Scientist: The target is an ArnR1-like winged helix-turn-helix domain-containing protein: MLNNRRGKLEIFFDILNAISHESLENGVARPTRVHNRSKLSYDKMQSNLNELEKLHMISKSSLSITKKGRGFLADYNKIKDLQAKIERVYFSR

Our starting antibody Fv, numbered sequentially along each chain, is: VH: EVQLQESGPSLVKPSQTLSLTCSVTGDSVTSRSWNWIRKFPGNKLEYMGYISADGDTYYNPSLKSRISITRDTSKNQYYLQLNSVTTEDTATYYCARNYREPLFAYWGQGTTLTVSS VL: DVLMTQTPLSLPVSLGDQASISCRSSQSLLYSTTIIFLEWYLQKPGQSPKLLIYKVSNRFSGVPDRFSGSGSGTDFTLKISRVEAEDLGVYYCFQDQLGSPTFGAGTKLELK

In silico complex, binder last:
Amino acid sequence: MLNNRRGKLEIFFDILNAISHESLENGVARPTRVHNRSKLSYDKMQSNLNELEKLHMISKSSLSITKKGRGFLADYNKIKDLQAKIERVYFSR
Amino acid sequence: EVQLQESGPSLVKPSQTLSLTCSVTGDSVTSRSWNWIRKFPGNKLEYMGYISADGDTYYNPSLKSRISITRDTSKNQYYLQLNSVTTEDTATYYCARNYREPLFAYWGQGTTLTVSS
Amino acid sequence: DVLMTQTPLSLPVSLGDQASISCRSSQSLLYSTTIIFLEWYLQKPGQSPKLLIYKVSNRFSGVPDRFSGSGSGTDFTLKISRVEAEDLGVYYCFQDQLGSPTFGAGTKLELK
């Protein structure tokens, strides 16, 4: 399978979701494990972490998600739910 | 309390597939991340990969095309598969569990595997 | 990938000596986060590795206080204030901060 390019919002979602999952499982989000879940190159991972910190969605020092970051996750999940509904309802024959 | 035990063959021929089992007692294989580490002759350690509580996997890039880590929750076991082995895969293989902040707090006793004609 | 260089590779001691083991990373581990996921392990002859130190300086449960870890950036040190016979074996540093998780090559602590 060729590379599947994600849009910016999906990349943010994947990173924030990875931080949340690792924090719950291991008590701390390790950079290597968050990076693995993100499926990004090293350079793209760092660029996105810097952006997320500038947007106040993470604290980079502890690699933790903020209240704003959790709000993004919640809103993006609503988008995913609507997309699934569209596919189920309007693409069925 | 938590105990890990590696099992599998002690000898595999080149080009074959190595398959090892880690049996877990005192904990659920779905509660934490579970790791494979190996020690070569000469005492070098190599981190091989993990399977996390939610089933996500990581494989060391040096092994990526050859390695697979899976689990069976009904047997409380997780597995290492390494394809196309060579004599350079001769090592002692360890399973290990993450602790919350420290990584490898619990280790199995290790199992030595030789790859030889 | 990050290379972890341990020195010395062999450290002969007398019981009661202070021992110091160095671990140097090829890249700063002050990357991504300020918390540094650097750990020290001991493998005694005939045993599996044991965790001693995590996050640079935190002793794991049951580890005697004669063990201490320090460092930041690229340079990390494990010190043993008074070596006992049970401390003999191979010491490994380990980083889980960036790139692939990586062990140092080991330092064998042995009697003179």

Every structure and binding effect here is predicted by a model, not measured.

What does heavy-chain D54->N / light-chain L98->I do?

Colleague: It is computed to be unfavorable. In CDR-H2, neutral N54 escapes the like charge of target E25 and rests against H21, but gives up the salt bridge to R37, which heavy-chain D56 takes over. Heavy-chain hydrogen bonds to target R33 and N36 also disappear, while light-chain I98 only grazes the target. The start remains our working design.

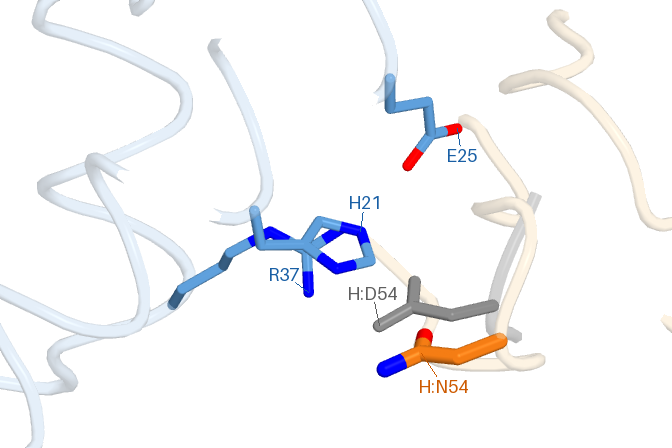
Heavy-chain D54->N, old side chain gray and new orange, with target H21, E25 and R37 in blue. The close-ups each come from a single predicted structure, whose polar contacts are dashed; the description keeps to bonds found in a majority of the models.

Scientist: And heavy-chain A53->H / light-chain D96->Y?

Colleague: That mutant is computed to be strongly unfavorable. In CDR-L3, D96 forms a salt bridge with target R30 and a hydrogen bond with T32. Tyrosine loses both, despite making new contacts, and heavy-chain H53 loses a backbone hydrogen bond to target E25. Extra packing seems a poor substitute for these polar links, though either swap could be responsible.

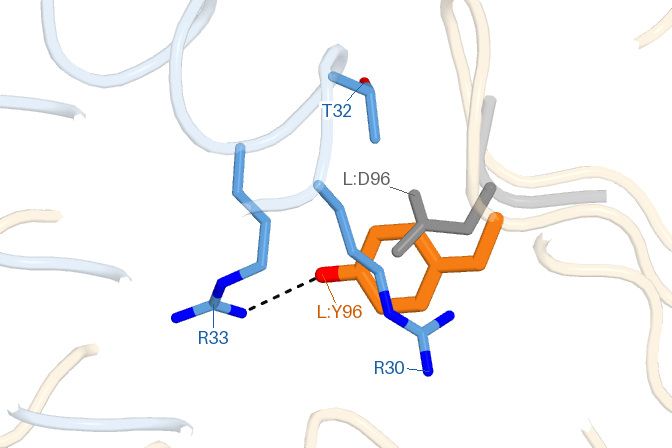
Light-chain D96->Y with target R30, T32 and R33.

Scientist: What about light-chain L98->F alone?

Colleague: It is computed to be neutral. This CDR-L3 leucine only brushes target T32, whereas phenylalanine lies against target Y42. The added contact brings no evident benefit, so leucine stays.

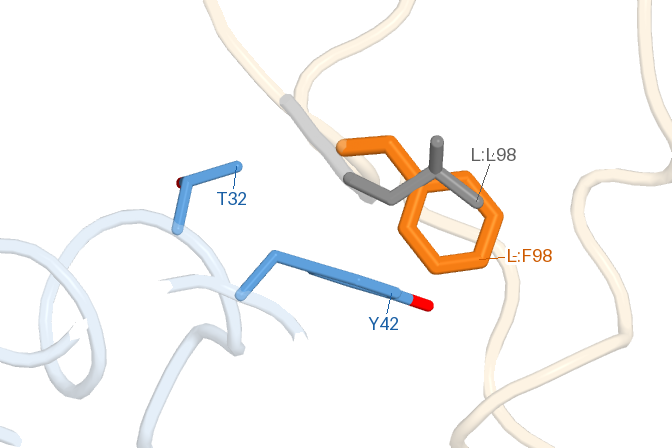
Light-chain L98->F with target T32 and Y42.

Scientist: How does heavy-chain D56->Y / R100->Q fare?

Colleague: The computed result is essentially unchanged. Y56 covers target N36 and R37 and hydrogen-bonds to the N36 backbone, but heavy-chain Y50 and T57 lose their bonds to N36, perhaps cancelling the gain. Position 100 in CDR-H3 remains peripheral. Neither swap is kept.

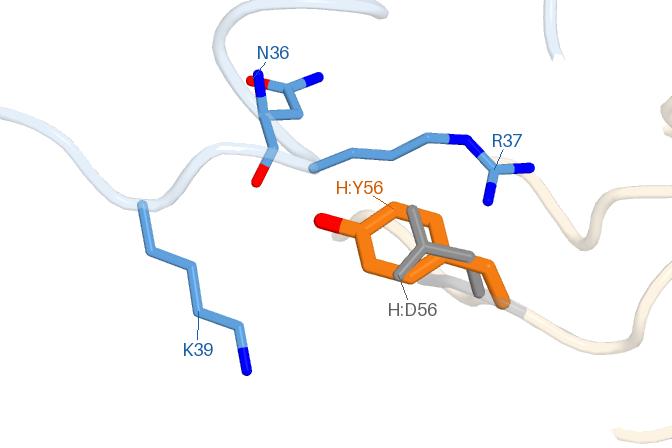
Heavy-chain D56->Y with target N36, R37 and K39.

Scientist: And heavy-chain S52->D, in CDR-H2?

Colleague: The swap is computed to be unfavorable. Serine's hydrogen bond to target R37 becomes a salt bridge, but the new carboxylate also sits near target E25, and heavy-chain T57 loses its backbone bond to target N36. Repulsion may outweigh attraction where the target's opposite charges lie so close together.

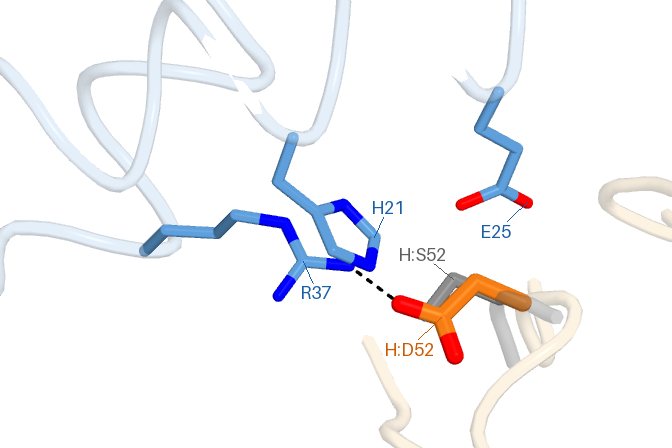
Heavy-chain S52->D with target H21, E25 and R37.

Scientist: What happens with heavy-chain R32->K / light-chain F37->M?

Colleague: Together they are computed to be unfavorable. In CDR-L1, the F37 ring spans target V28, R30 and P31, and flexible methionine lets go of P31. Heavy-chain position 32 hardly reaches target E25 with either residue, so I suspect the missing ring, though the pair cannot establish that.

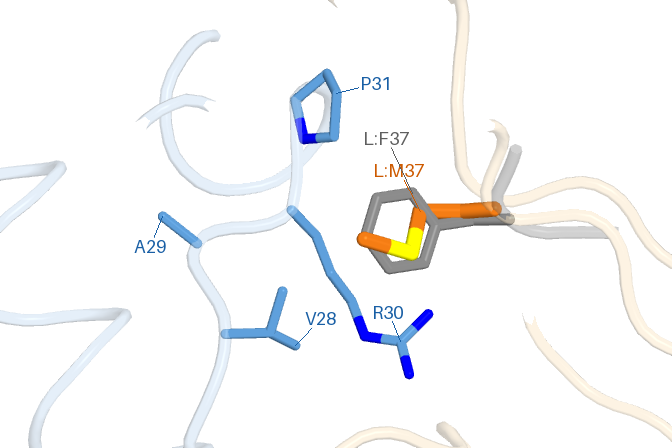
Light-chain F37->M with target V28, A29, R30 and P31.

Scientist: And light-chain F37->L / L98->Y?

Colleague: This one is computed to be strongly unfavorable. L37 retains target R30 and P31 but loses V28, and light-chain T33 parts from target L63. Y98 merely skims target T32 and Y42. Leucine may cover the patch less well than a flat ring, but these contacts do not fully explain so large a drop.

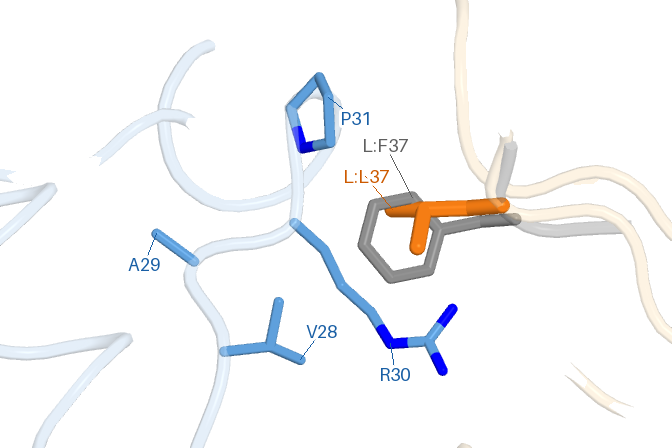
Light-chain F37->L with target V28, A29, R30 and P31.

Scientist: What about heavy-chain D56->N / light-chain S32->L?

Colleague: The pair is computed to be favorable and becomes the working design. In CDR-L1, the small serine scarcely meets the target, whereas leucine nestles among target P31, M45, Q46 and L49. Heavy-chain N56 trades a hydrogen bond to target N36 for contact with R37. Burying a largely nonpolar patch is a plausible explanation, although neither swap is tested alone.

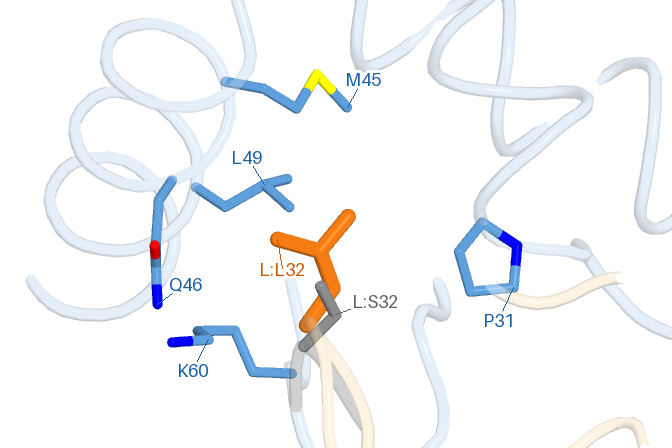
Light-chain S32->L with target P31, M45, Q46, L49 and K60.

Scientist: From there, what does heavy-chain L103->Y / light-chain F37->D do?

Colleague: It is computed to be unfavorable. Light-chain D37 gains a salt bridge to target R30 but abandons V28 and P31, while Y103 in CDR-H3 largely loses leucine's contact with R30. Every mutant so far that replaces light-chain F37 suffers, suggesting that its broad coverage matters, though each carries another swap too.

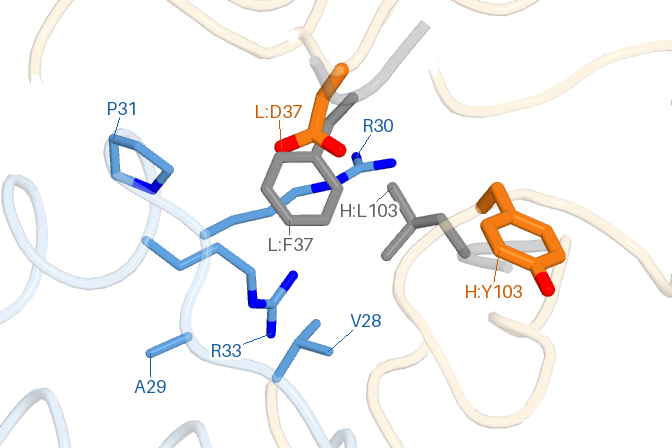
Light-chain F37->D / heavy-chain L103->Y with target V28, A29, R30, P31 and R33.

Scientist: And light-chain T34->D / G99->L?

Colleague: These are computed to be favorable together, and both join the working design. In CDR-L1, D34 loses threonine's side-chain hydrogen bond to target S61, but keeps the backbone pairing there and extends it to K60. In CDR-L3, L99 preserves glycine's backbone bond to target Y42 and adds packing against that residue. Either change could supply the gain.

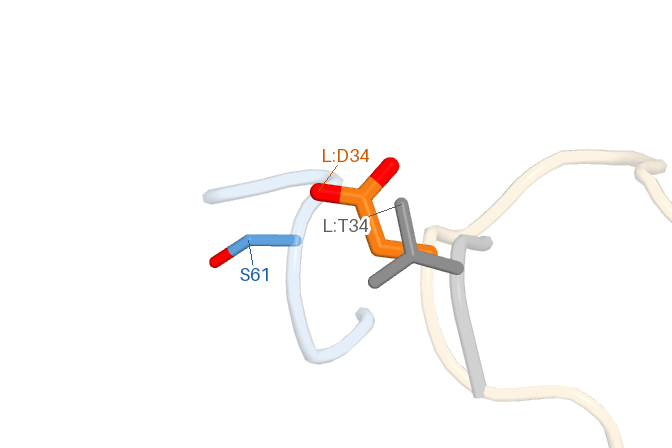
Light-chain T34->D with target S61.

Scientist: How about heavy-chain N98->S / light-chain Q97->D?

Colleague: That combination is computed to be unfavorable. In CDR-H3, N98 hydrogen-bonds to target N26, while the shorter serine bonds to R33 instead. Light-chain position 97 stays marginal, but light-chain T33 loses its hold on target P31, K60 and S61. Other contacts form, so the cause is unclear.

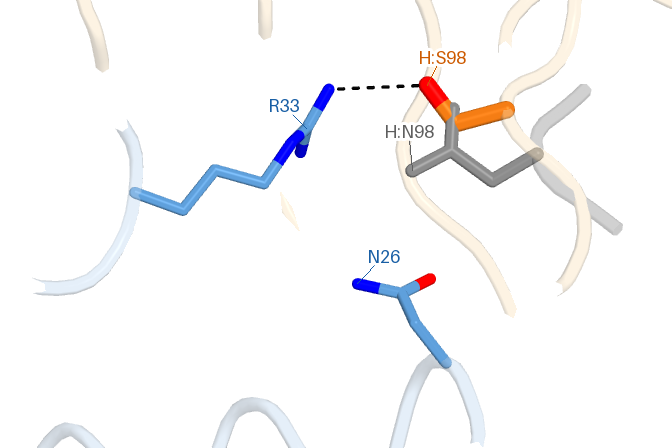
Heavy-chain N98->S with target N26 and R33.

Scientist: What does heavy-chain R100->F do?

Colleague: Its computed effect is neutral, and arginine stays. Phenylalanine settles against target N26 and G27, which arginine only skirts. Together with the earlier glutamine mutant, this suggests a tolerant position with little to offer.

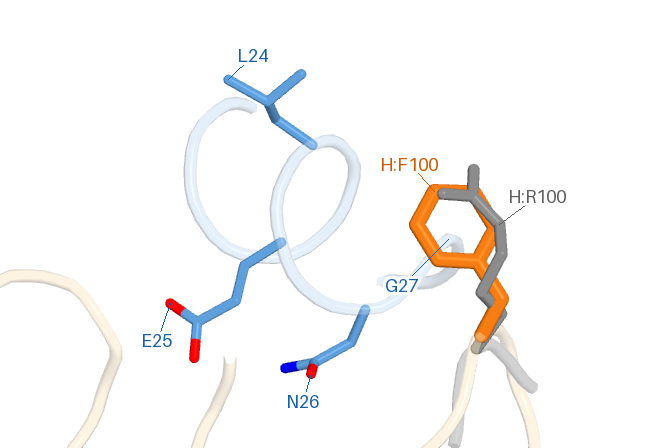
Heavy-chain R100->F with target L24, E25, N26 and G27.

Scientist: And light-chain L32->I?

Colleague: Little difference is computed, so the working design keeps leucine. Isoleucine loses target M45 but still meets P31, Q46 and L49. Either branched nonpolar side chain appears to suit this patch.

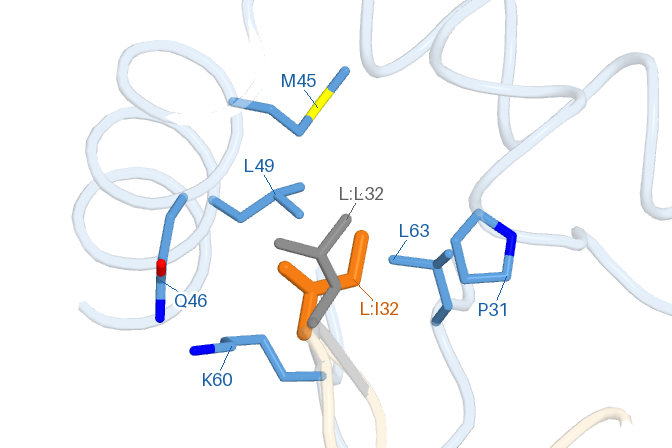
Light-chain L32->I with target P31, M45, Q46, L49, K60 and L63.

Scientist: What happens with heavy-chain S52->G / light-chain T33->I?

Colleague: The mutant is computed to be unfavorable. Glycine removes the hydroxyl that bonds to target R37. Isoleucine touches target P31, K60 and L63, but cannot reproduce threonine's hydrogen bonds to the K60 and S61 backbone. Losing either hydroxyl could account for the result.

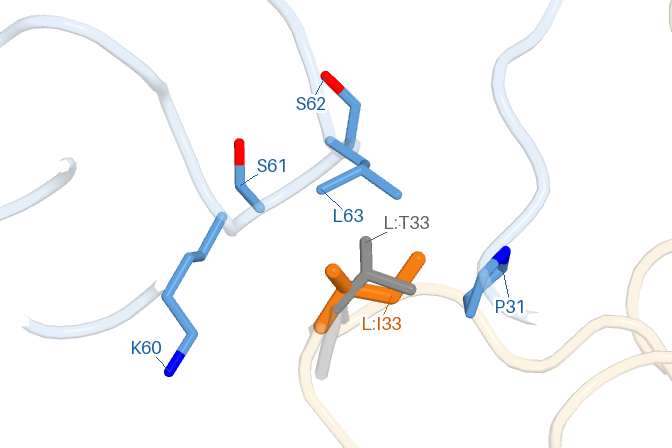
Light-chain T33->I with target P31, K60, S61, S62 and L63.

Scientist: And light-chain L98->I alone?

Colleague: It is computed to be favorable and is carried forward. Isoleucine sits against target Y42, which leucine only brushes. Light-chain Y31 and Q97 gain contact with target Q46 and P31, respectively, apparently outweighing lost hydrogen bonds to target S61 and Y42. The first mutant includes this same swap, which points to heavy-chain D54->N as the liability there, although the surrounding design now differs.

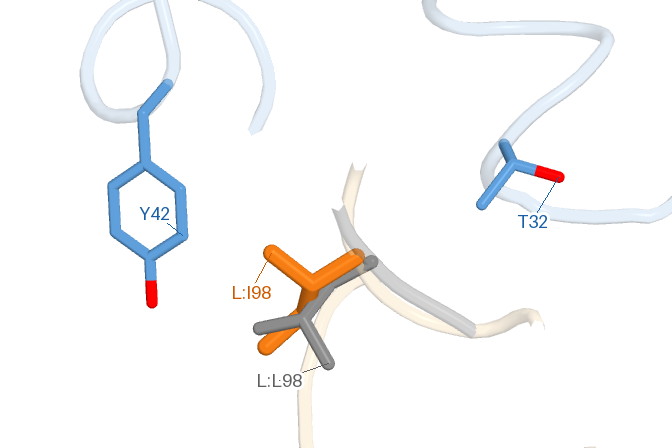
Light-chain L98->I with target T32 and Y42.

Scientist: Which design is best overall?

Colleague: The one carrying heavy-chain D56->N and light-chain S32->L / T34->D / L98->I / G99->L. It is computed to be far more favorable than the start, with a confidently predicted interface: VH: EVQLQESGPSLVKPSQTLSLTCSVTGDSVTSRSWNWIRKFPGNKLEYMGYISADGNTYYNPSLKSRISITRDTSKNQYYLQLNSVTTEDTATYYCARNYREPLFAYWGQGTTLTVSS VL: DVLMTQTPLSLPVSLGDQASISCRSSQSLLYLTDIIFLEWYLQKPGQSPKLLIYKVSNRFSGVPDRFSGSGSGTDFTLKISRVEAEDLGVYYCFQDQILSPTFGAGTKLELK

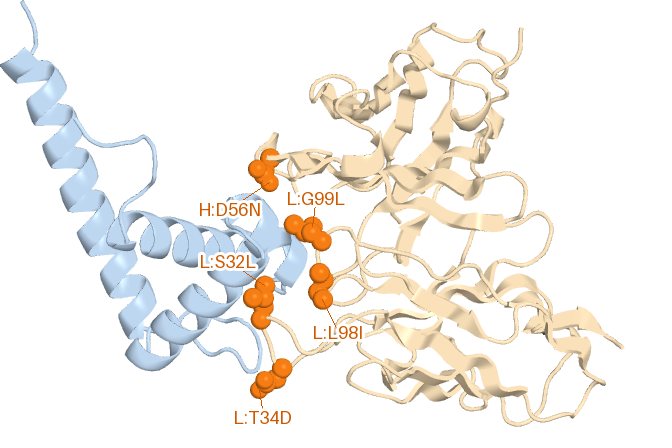
The final complex, target pale blue and binder pale orange, with side chains that differ from the start as orange spheres.

Scientist: So what does this target want from a binder?

Colleague: The predictions favor a polar network on the heavy-chain side. There, S33, N35, Y50 and N98 hydrogen-bond across target E25, N26, R33 and N36, while a small hydroxyl at heavy-chain 52 and an acid at 54 engage target R37. Target R30 pairs with light-chain E39 and D96, beside an aromatic ring at light-chain 37.

Elsewhere on the light chain, they favor branched nonpolar residues: leucine or isoleucine at 32 against target P31 and L49, isoleucine at 98 against target Y42, and leucine at 99, which ends up against target T32, H35 and N36. Light-chain T33 and D34 hold the target's K60 backbone. Of the retained swaps, only light-chain L98->I shows its benefit in isolation.

The predictions argue against an acid at heavy-chain 52, near target E25. Less certainly, since the evidence comes from paired swaps, they discourage removing the light-chain F37 ring, the charges of heavy-chain D54 and light-chain D96, or the hydroxyls of heavy-chain S52 and light-chain T33.